Side-chain substitutions in an antibody Fv designed against a family 104 glycoside hydrolase

The target was a glycoside hydrolase family 104 protein from Betaproteobacteria, possibly a single domain of it.

Target sequence: MADTNVRAFLHVIRAGEGTADEDGYRRHFGGELFTDFSRHPNRAITKTLGDKQLTSTAAGAYQFLGRTWSECQAALNLPDFSPASQDLAAVFLIARRKGLEHAIAGRLEQAIAACANEWASLPGSPYGQPTKTLAQCHAVYKQHGGTYAPAASTLRRRSKQSRPTRQRWRRPRRPWNRTGFNSRRPTAAGLRERARPTLRCLATT

Starting Fv: VH: EVQLVESGGGLVQPGGSLRLSCAASGYTFSNYAINWVRQAPGKGLEWMGWIKADVGRIIYADSVKGRFTFSLDTSKSTAYLQMNSLRAEDTAVYYCARFYGKGSLDYWGQGTLVTVSS VL: DIQMTQSPSSLSASVGDRVTITCKASQNVYYELAWYQQKPGKAPKALIYSADELESGVPYRFSGSGSGTDFTLTISSLQPEDFATYYCQQTFSTTRTFGQGTKVEIK

Co-folded model of the target and the binder:
Amino acid sequence: MADTNVRAFLHVIRAGEGTADEDGYRRHFGGELFTDFSRHPNRAITKTLGDKQLTSTAAGAYQFLGRTWSECQAALNLPDFSPASQDLAAVFLIARRKGLEHAIAGRLEQAIAACANEWASLPGSPYGQPTKTLAQCHAVYKQHGGTYAPAASTLRRRSKQSRPTRQRWRRPRRPWNRTGFNSRRPTAAGLRERARPTLRCLATT
Amino acid sequence: EVQLVESGGGLVQPGGSLRLSCAASGYTFSNYAINWVRQAPGKGLEWMGWIKADVGRIIYADSVKGRFTFSLDTSKSTAYLQMNSLRAEDTAVYYCARFYGKGSLDYWGQGTLVTVSS
Amino acid sequence: DIQMTQSPSSLSASVGDRVTITCKASQNVYYELAWYQQKPGKAPKALIYSADELESGVPYRFSGSGSGTDFTLTISSLQPEDFATYYCQQTFSTTRTFGQGTKVEIK
Repeated sequence: MADTNVRAFLHVIRAGEGTADEDGYRRHFGGELFTDFSRHPNRAITKTLGDKQLTSTAAGAYQFLGRTWSECQAALNLPDFSPASQDLAAVFLIARRKGLEHAIAGRLEQAIAACANEWASLPGSPYGQPTKTLAQCHAVYKQHGGTYAPAASTLRRRSKQSRPTRQRWRRPRRPWNRTGFNSRRPTAAGLRERARPTLRCLATT
Repeated sequence: EVQLVESGGGLVQPGGSLRLSCAASGYTFSNYAINWVRQAPGKGLEWMGWIKADVGRIIYADSVKGRFTFSLDTSKSTAYLQMNSLRAEDTAVYYCARFYGKGSLDYWGQGTLVTVSS
Repeated sequence: DIQMTQSPSSLSASVGDRVTITCKASQNVYYELAWYQQKPGKAPKALIYSADELESGVPYRFSGSGSGTDFTLTISSLQPEDFATYYCQQTFSTTRTFGQGTKVEIK
């Protein structure tokens, strides 16, 4: 089943990357369109960004660099650069950044923080590119049907020292991504893989 | 012209405190993370962390958590490094640097020397 | 934190030599690696980003290669101004850890 919160988060990314429109899946860095979905276009384009020129091969709805796309394509056995293949690759990158559990759960700001190293337009990105505000991201997320987890602060009160009495009636679940997503991502460089069970659910979207 | 200028270094006793400043000019300050990097005499570069104004995000290296605090004054385009409980091993040249794109620390200040000795 | 290990720690070379410095990451950083040059008494200068992209104004004798965990900086024909210490840095994670440095000295 396609995850509604993950889809809404994909729209947040697209809004920040300037690819939210109908033509977003076929947009180069700099805004020009391509027509061939058989492969990533891998075309280097130079654009002025801030006080420097930036040359990039970024393309598609999630502005995949050519080398990043090759890694995704190899890891997922993607047959083309179609919108469906692009969505799957974007989810793979979210998982690689440890944002997928947050996205599924509706912890939007945590998903944004996890993925800010992947997409420079996300709030809190360390890169020197313009970013969207959190308010803008929340608006897009809600517009596309995203829902929110219960407040995360209620789940982490036992880690603060303001209440020394420890209630141990609740065993923390092992975060499945600590062992399944943190280790061994397949790449074009032939990294050894551990099982990643959540990608199977997202491959049906 | 992009410029970063550190200031506030000097001699301080062990256990003391010192605040360093990094004044930035020539670019939109809030768009870039400011990284702090130090270098002990004769040693390599040690990344200490970064701070960015857009949502107030701060990342500390494990080696500096707890004793050192980053902050900003965006109205002055200035980043600050508050150092507390200083030790002799904190003796170093302290740099601030701007991170650009998915690339590198592209502009660095000249560095300011902090000496921790009695 | 991702640990970055450079080899060698130092080397001696003559003008005109080909110099190779390696950098190994403790985990996959894909292609997100930068190289810096530092001369005594000066701030570091960025040379390479994204493993193999030269910064503006950097001479073509500098080149980078590699991906994943293994990276190389090459100086094809060493010049007098290239005697310096070189650092790699991973730029993949939210941390930005440096290698320990490689000093290139005149023979």

Numbering is sequential along each chain rather than by an antibody scheme. The starting site comprised the target's P123–T131 loop, a patch around D51 and K52, and helical residues including R67, R96, R97, A113 and N117. All structures and binding effects were predicted by computation, and none was measured. Each variant was compared with the parent sequence, meaning the best design up to that point.

Variant 1 combined heavy-chain V55R with light-chain S50A+F92N+R96N. V55 had rested against target P123 and L134, S50 and F92 had made backbone hydrogen bonds to target R67 and R97/N117, respectively, and light-chain R96 had only grazed the target. It was a far poorer predicted binder. No reliable pose emerged, so placing a charge at a nonpolar patch was only one possible cause.

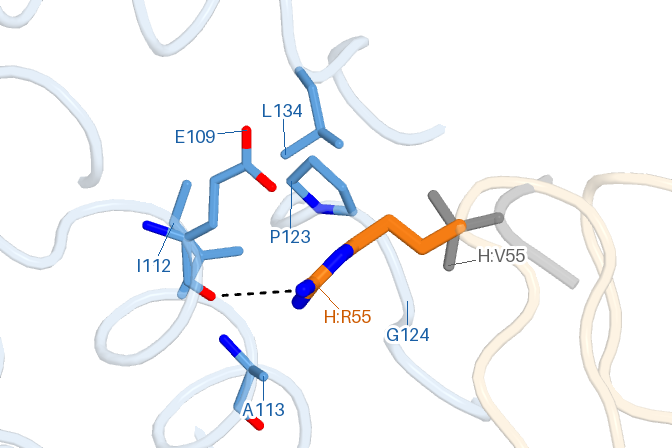
Heavy-chain V55R near target P123 and L134, with the old side chain gray, the new one orange and target residues blue. The close-ups each come from a single predicted structure, whose polar contacts are dashed; some don't hold up in repeat predictions, and the text doesn't count them.

Variant 2 carried heavy-chain Y100F in CDR-H3, where the tyrosine had contacted target K52 and hydrogen-bonded to the backbone of target L49. The change was predicted to improve binding, and this became the parent sequence. In a shifted pose, F100 lay against target K52 and R196, while heavy-chain V2 reached target D51 and heavy-chain N31 reached target G128 and P130. Removing the hydroxyl may have let the ring settle better along the two long basic side chains.

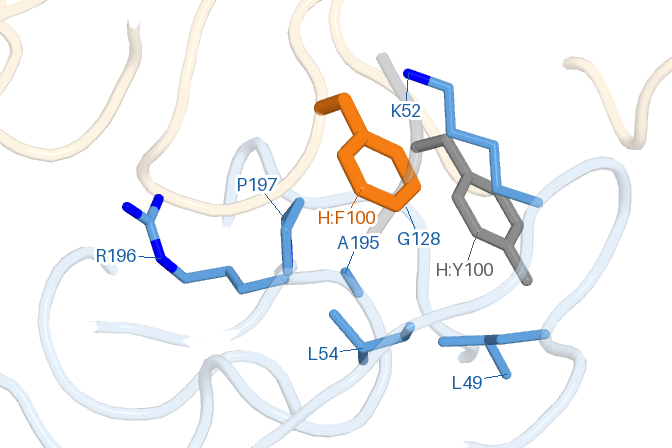
Heavy-chain Y100F with target L49, K52 and R196.

Variant 3 joined heavy-chain N31D+D54N to light-chain Y30F+T94S. N31 had lain along target G128–P130, D54 had hydrogen-bonded to target G124 and T131, Y30 had contacted target R96, and T94 had skimmed target N117. The modelled interaction became much weaker. Without a dependable pose, the loss could not be traced to any of these conservative-looking changes.

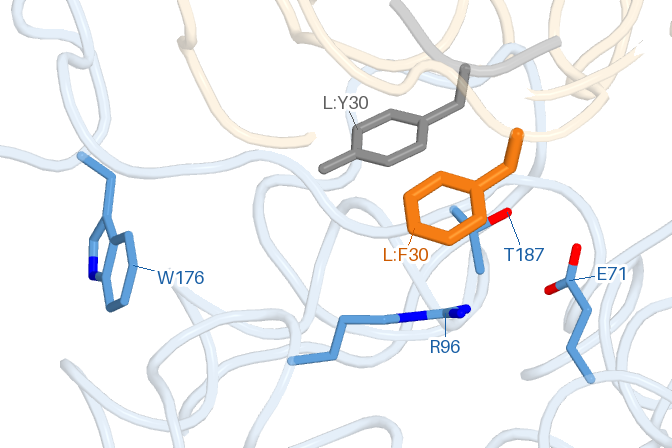
Light-chain Y30F near target E71 and R96.

In variant 4, heavy-chain F99R replaced a ring that sat against target Y127. This was predicted to destabilize the complex severely. The arginine only brushed target P126–G128, and although heavy-chain N31 gained a backbone hydrogen bond, light-chain S93 lost its bond to target N117. The proline and tyrosine surface probably suited a nonpolar partner better than a charge that is costly to shield from water.

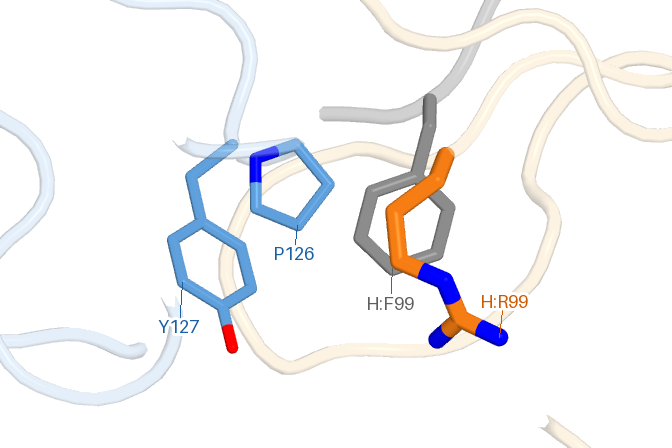
Heavy-chain F99R beside target P126 and Y127.

Variant 5 comprised heavy-chain D54S+F99L+F100L and light-chain S50N. The original residues had engaged target G124/T131, Y127, K52/R196 and R67, respectively. It was markedly inferior by the score. L99 still contacted the loop and N50 kept the backbone bond, but S54 made no stable contact, L100 no longer reached target R196, and heavy-chain N31 left the loop. The missing aspartate hydrogen bonds and smaller side chain at 100 were plausible contributors.

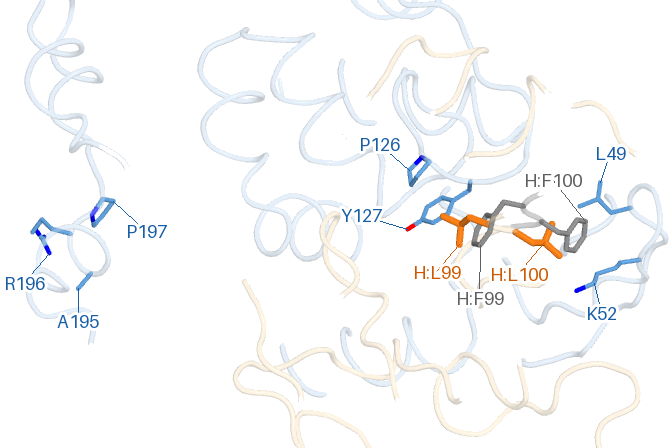
Heavy-chain F99L+F100L with target K52, P126, Y127 and R196.

Variant 6 paired heavy-chain R57I with light-chain T94L. R57 had lain against target A113 and G124, hydrogen-bonding to both backbones, whereas T94 had hardly met target N117. The pair was predicted to impair binding greatly. I57 retained only nonpolar contact with target G124, and L94 remained marginal. Isoleucine cannot donate side-chain hydrogen bonds, which made position 57 the likelier cause.

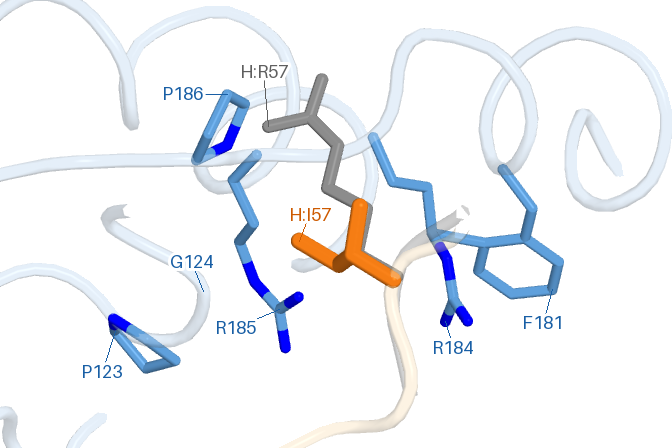
Heavy-chain R57I near target P123 and G124, with the earlier binder laid onto the new pose.

Variant 7 contained heavy-chain Y32T+I59V and light-chain Y49W+D52E. Y32 had covered target G128, I59 had no persistent contact, Y49 had touched target L199, and D52 had formed a salt bridge with target R67. The result was a poorer predicted binder. E52 preserved the bridge, but T32 scarcely reached the loop and W49 lost contact, suggesting a cost from reduced aromatic packing.

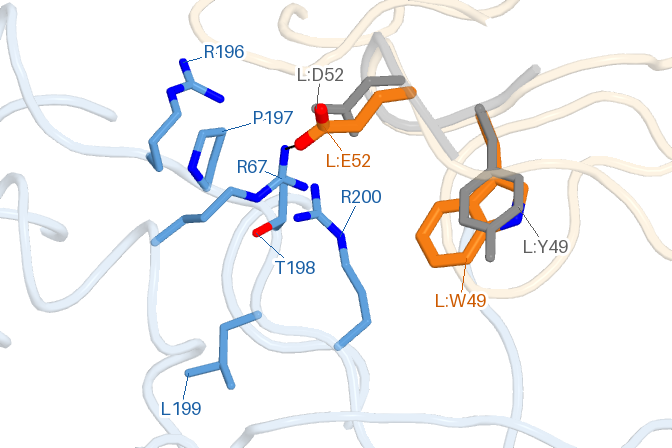
Light-chain Y49W+D52E with target R67 and L199.

Variant 8 introduced heavy-chain G26K and light-chain E32I+S50V+F92Q. G26 had made no regular contact, E32 had paired with target R97, S50 had bonded to target R67, and F92 had lain against target R97 with backbone bonds to it and target N117. The modelled interaction weakened sharply. The salt bridge and all these hydrogen bonds disappeared, and K26 added nothing. Losing both the acid and the ring beside target R97 may have loosened the light chain's hold.

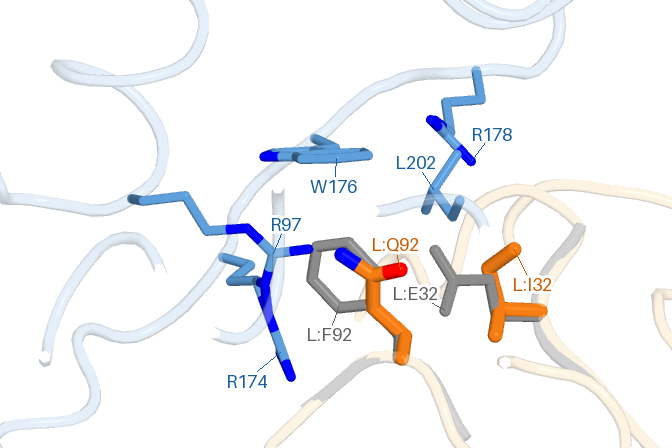
Light-chain E32I+F92Q near target R97, with the earlier binder laid onto the new pose.

In variant 9, heavy-chain R57K and light-chain S50Y altered residues that had hydrogen-bonded to target A113/G124 and R67, respectively. Together they were predicted to destabilize the complex. Y50 kept its backbone bond and added packing against target L65 and R67, but K57 touched only target G124 and made neither hydrogen bond. Positive charge alone apparently could not replace arginine's longer, branched donor group, although a lost bond from light-chain F92 to target N117 may also have counted.

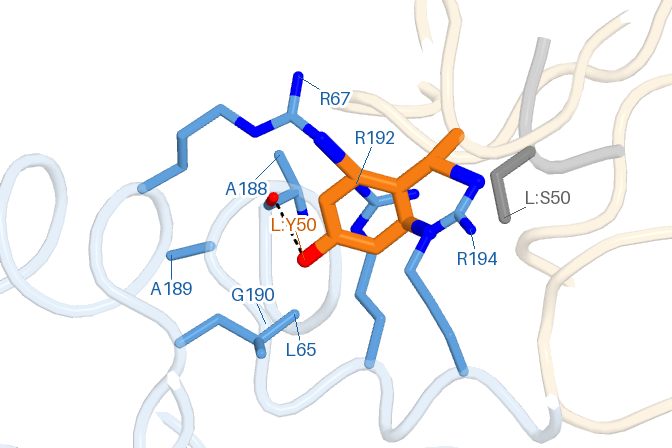
Light-chain S50Y beside target L65 and R67.

Variant 10 carried heavy-chain N31L+K52N. N31 had spanned target G128–P130, and heavy-chain K52 had contacted target S125 and P126 while bonding to the S125 backbone. It proved inferior by the score. N52 kept that bond but packed against target G124 instead, L31 engaged only target G128, and heavy-chain R57 lost its bond to target G124. Thinner coverage of the loop probably outweighed two new backbone hydrogen bonds.

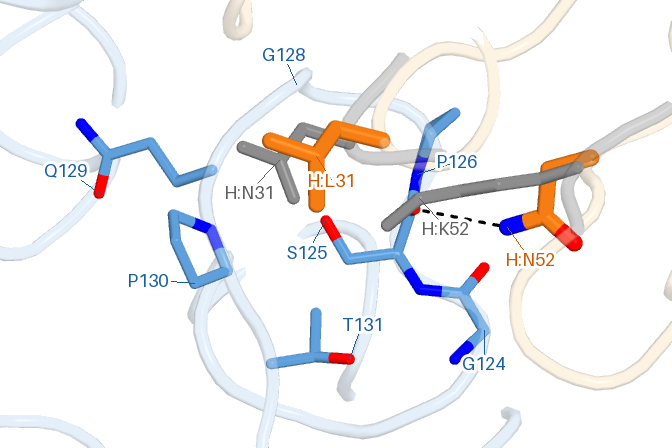
Heavy-chain N31L+K52N along target G124–T131.

Variant 11 combined heavy-chain R98K with light-chain Y31F+Y49F+S93G. R98 had paired with target D51 while lying near the like-charged target K52, and the light-chain residues had contacted target R67, L199 and N117, respectively. Predicted binding was essentially unchanged, and the parent sequence was retained. K98 and F49 lost contact, F31 additionally reached target E71, and G93 kept the backbone bond. Relief of charge repulsion may have offset the lost salt bridge.

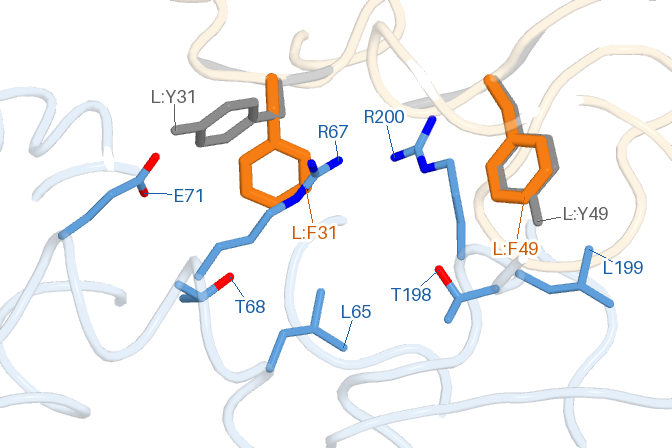
Light-chain Y31F+Y49F with target R67, E71 and L199, with the earlier binder laid onto the new pose.

Variant 12 coupled heavy-chain I58L, at a position without lasting contact, to light-chain Y30A, which removed a ring lying against target R96. The modelled interaction grew weaker. L58 stayed uninvolved and A30 only grazed target E71. Loss of the ring was the likelier explanation, and a new salt bridge from light-chain E55 to target K52 did not compensate.

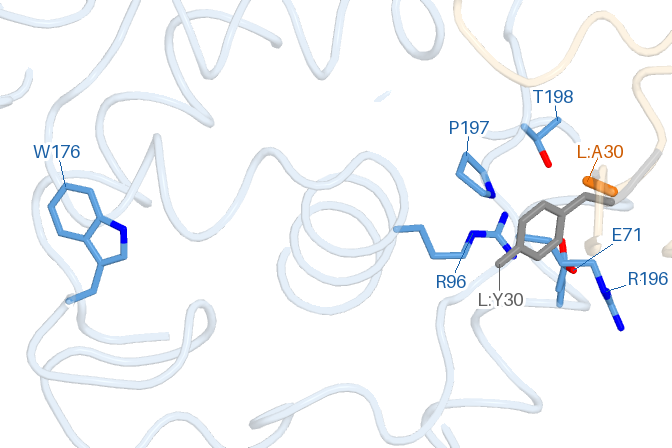
Light-chain Y30A near target E71 and R96.

Variant 13 comprised heavy-chain D54I+F100L and light-chain Y30F+Y31T, whose original residues had engaged target G124/T131, K52/R196, R96 and R67, respectively. It was predicted to impair binding severely, and no trustworthy pose was obtained. As in variants 3 and 5, heavy-chain D54 had been replaced, which suggested that the aspartate mattered without isolating its effect.

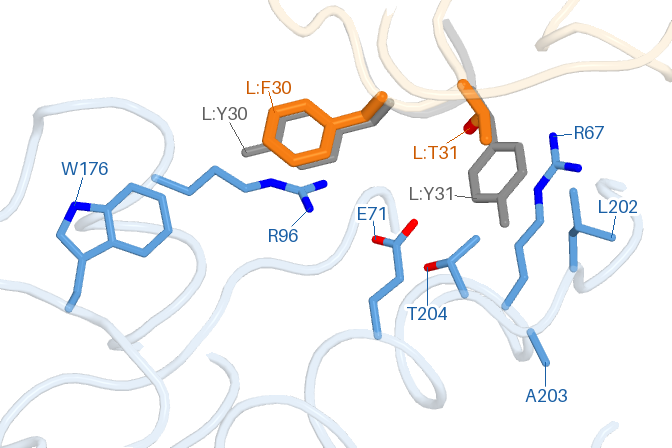
Light-chain Y30F+Y31T near target R67 and R96, with the variant laid onto the earlier design's pose.

Variant 14 brought together heavy-chain I34M+V55I+F99M and light-chain S93D. I34 had no consistent contact, V55 had touched target P123 and L134, F99 had met target Y127, and S93 had made a backbone bond to target N117. This was a better predicted binder and became the parent sequence. I55 added contact with target G124, M99 covered both target P126 and Y127, D93 kept the bond, and M34 stayed uninvolved. Heavy-chain G101 also gained a backbone bond to target Y127. Closer nonpolar fitting around the loop was a plausible reason, although no substitution could be credited individually.

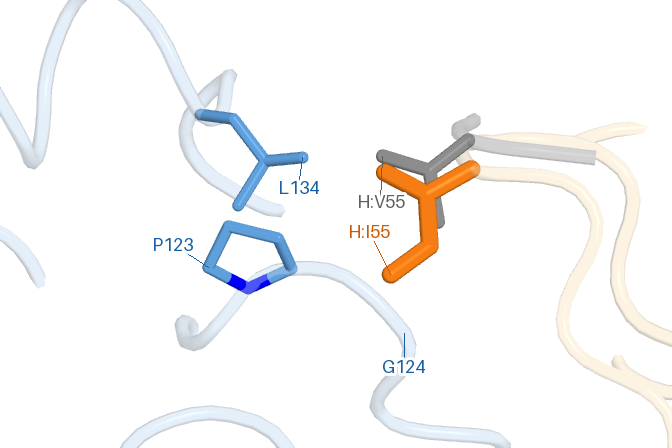
Heavy-chain V55I with target P123, G124 and L134.

Variant 15 carried heavy-chain G101F and light-chain R96L. G101 had made that backbone bond to target Y127, while light-chain R96 had lain at the fringe of target N117, P126 and Y127. The pair was predicted to stabilize the complex and was carried forward. F101 traded the bond for packing against target L54 and C201, L96 made no steady contact, and light-chain E55 paired with target K52. The gain could have come from the added nonpolar surface, the removal of an unpaired charge, or both.

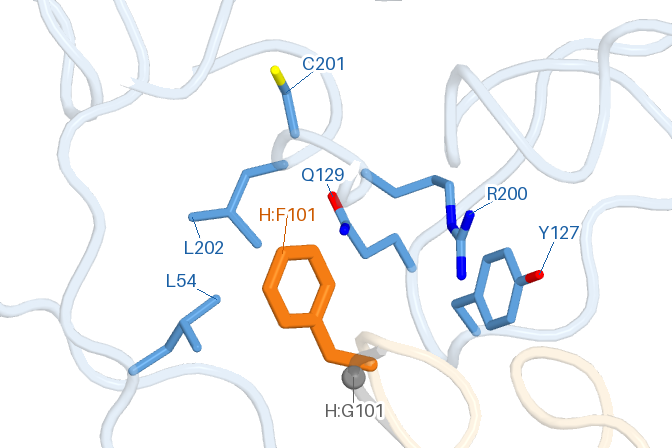
Heavy-chain G101F with target L54, Y127 and C201.

In variant 16, heavy-chain A33T enlarged a residue that both contacted target P126 and shared a backbone hydrogen bond with it. It was inferior to the parent sequence by the score. T33 still touched the proline but lost the bond, and heavy-chain W50 and Y107 lost their contacts with target P126 and K52, respectively. The branched side chain probably kept the loop from seating closely.

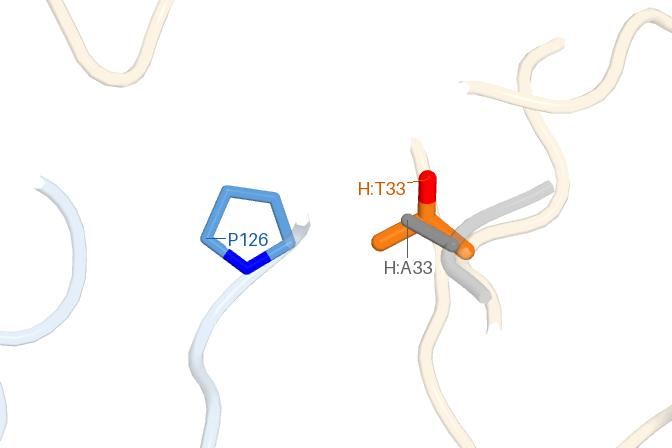
Heavy-chain A33T beside target P126.

Variant 17 carried heavy-chain R57I alone, removing the arginine that bonded to the backbones of target A113 and G124. The modelled interaction became far weaker. Only packing against target G124 remained, as in variant 6. Here the substitution was isolated, supporting the inference that arginine's reach and hydrogen bonds anchored this edge of the site.

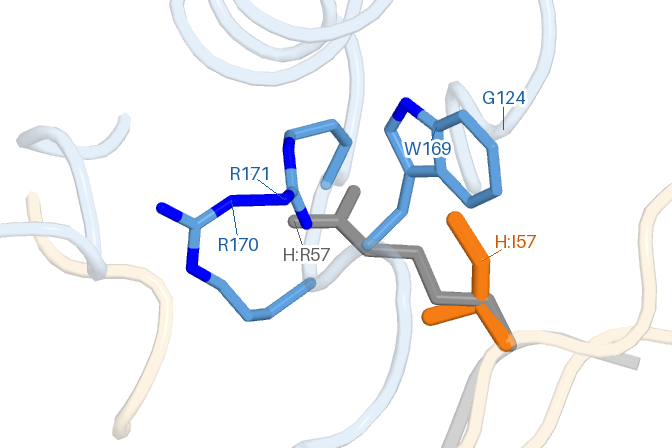
Heavy-chain R57I near target G124, with the earlier binder laid onto the new pose.

The best design was variant 15, carrying heavy-chain I34M+V55I+F99M+Y100F+G101F and light-chain S93D+R96L. It was a far better predicted binder than the starting Fv, and its interface was modelled with confidence.

Final Fv: VH: EVQLVESGGGLVQPGGSLRLSCAASGYTFSNYAMNWVRQAPGKGLEWMGWIKADIGRIIYADSVKGRFTFSLDTSKSTAYLQMNSLRAEDTAVYYCARMFFKGSLDYWGQGTLVTVSS VL: DIQMTQSPSSLSASVGDRVTITCKASQNVYYELAWYQQKPGKAPKALIYSADELESGVPYRFSGSGSGTDFTLTISSLQPEDFATYYCQQTFDTTLTFGQGTKVEIK

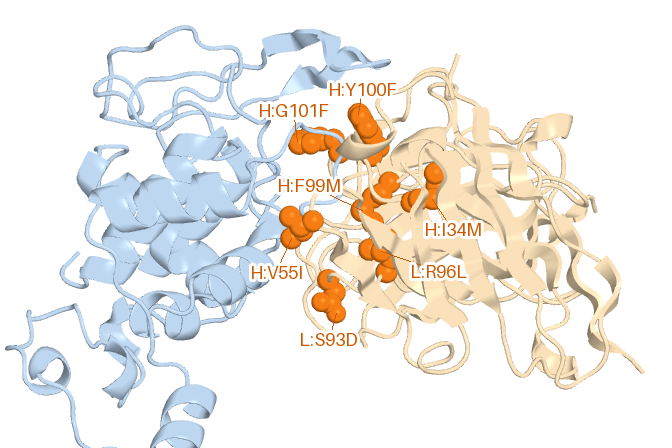
The whole final complex, with the target pale blue, the binder pale orange and side chains that differ from the start as orange spheres.

Overall, the predictions favored a heavy chain that gripped the target's P123–T131 loop through hydrogen bonds and close nonpolar packing. Single substitutions supported arginine at heavy-chain 57, a small residue at 33, an uncharged side chain at 99, and phenylalanine over tyrosine at 100, beside target K52. Combined substitutions pointed less firmly to aspartate at heavy-chain 54, isoleucine at 55, methionine at 99 and phenylalanine at 101.

On the light chain, the favored design placed the rings of Y30, Y31 and F92 against target R96, R67 and R97, respectively, and paired D52 and E55 with target R67 and K52. Y30, E32 and F92 also met target P197 in that model. The predictions argued against arginine facing target P126 and Y127, added bulk at heavy-chain 33, and replacement of heavy-chain R57, and more tentatively against giving up heavy-chain D54 or the aromatic rings at light-chain 30 and 92.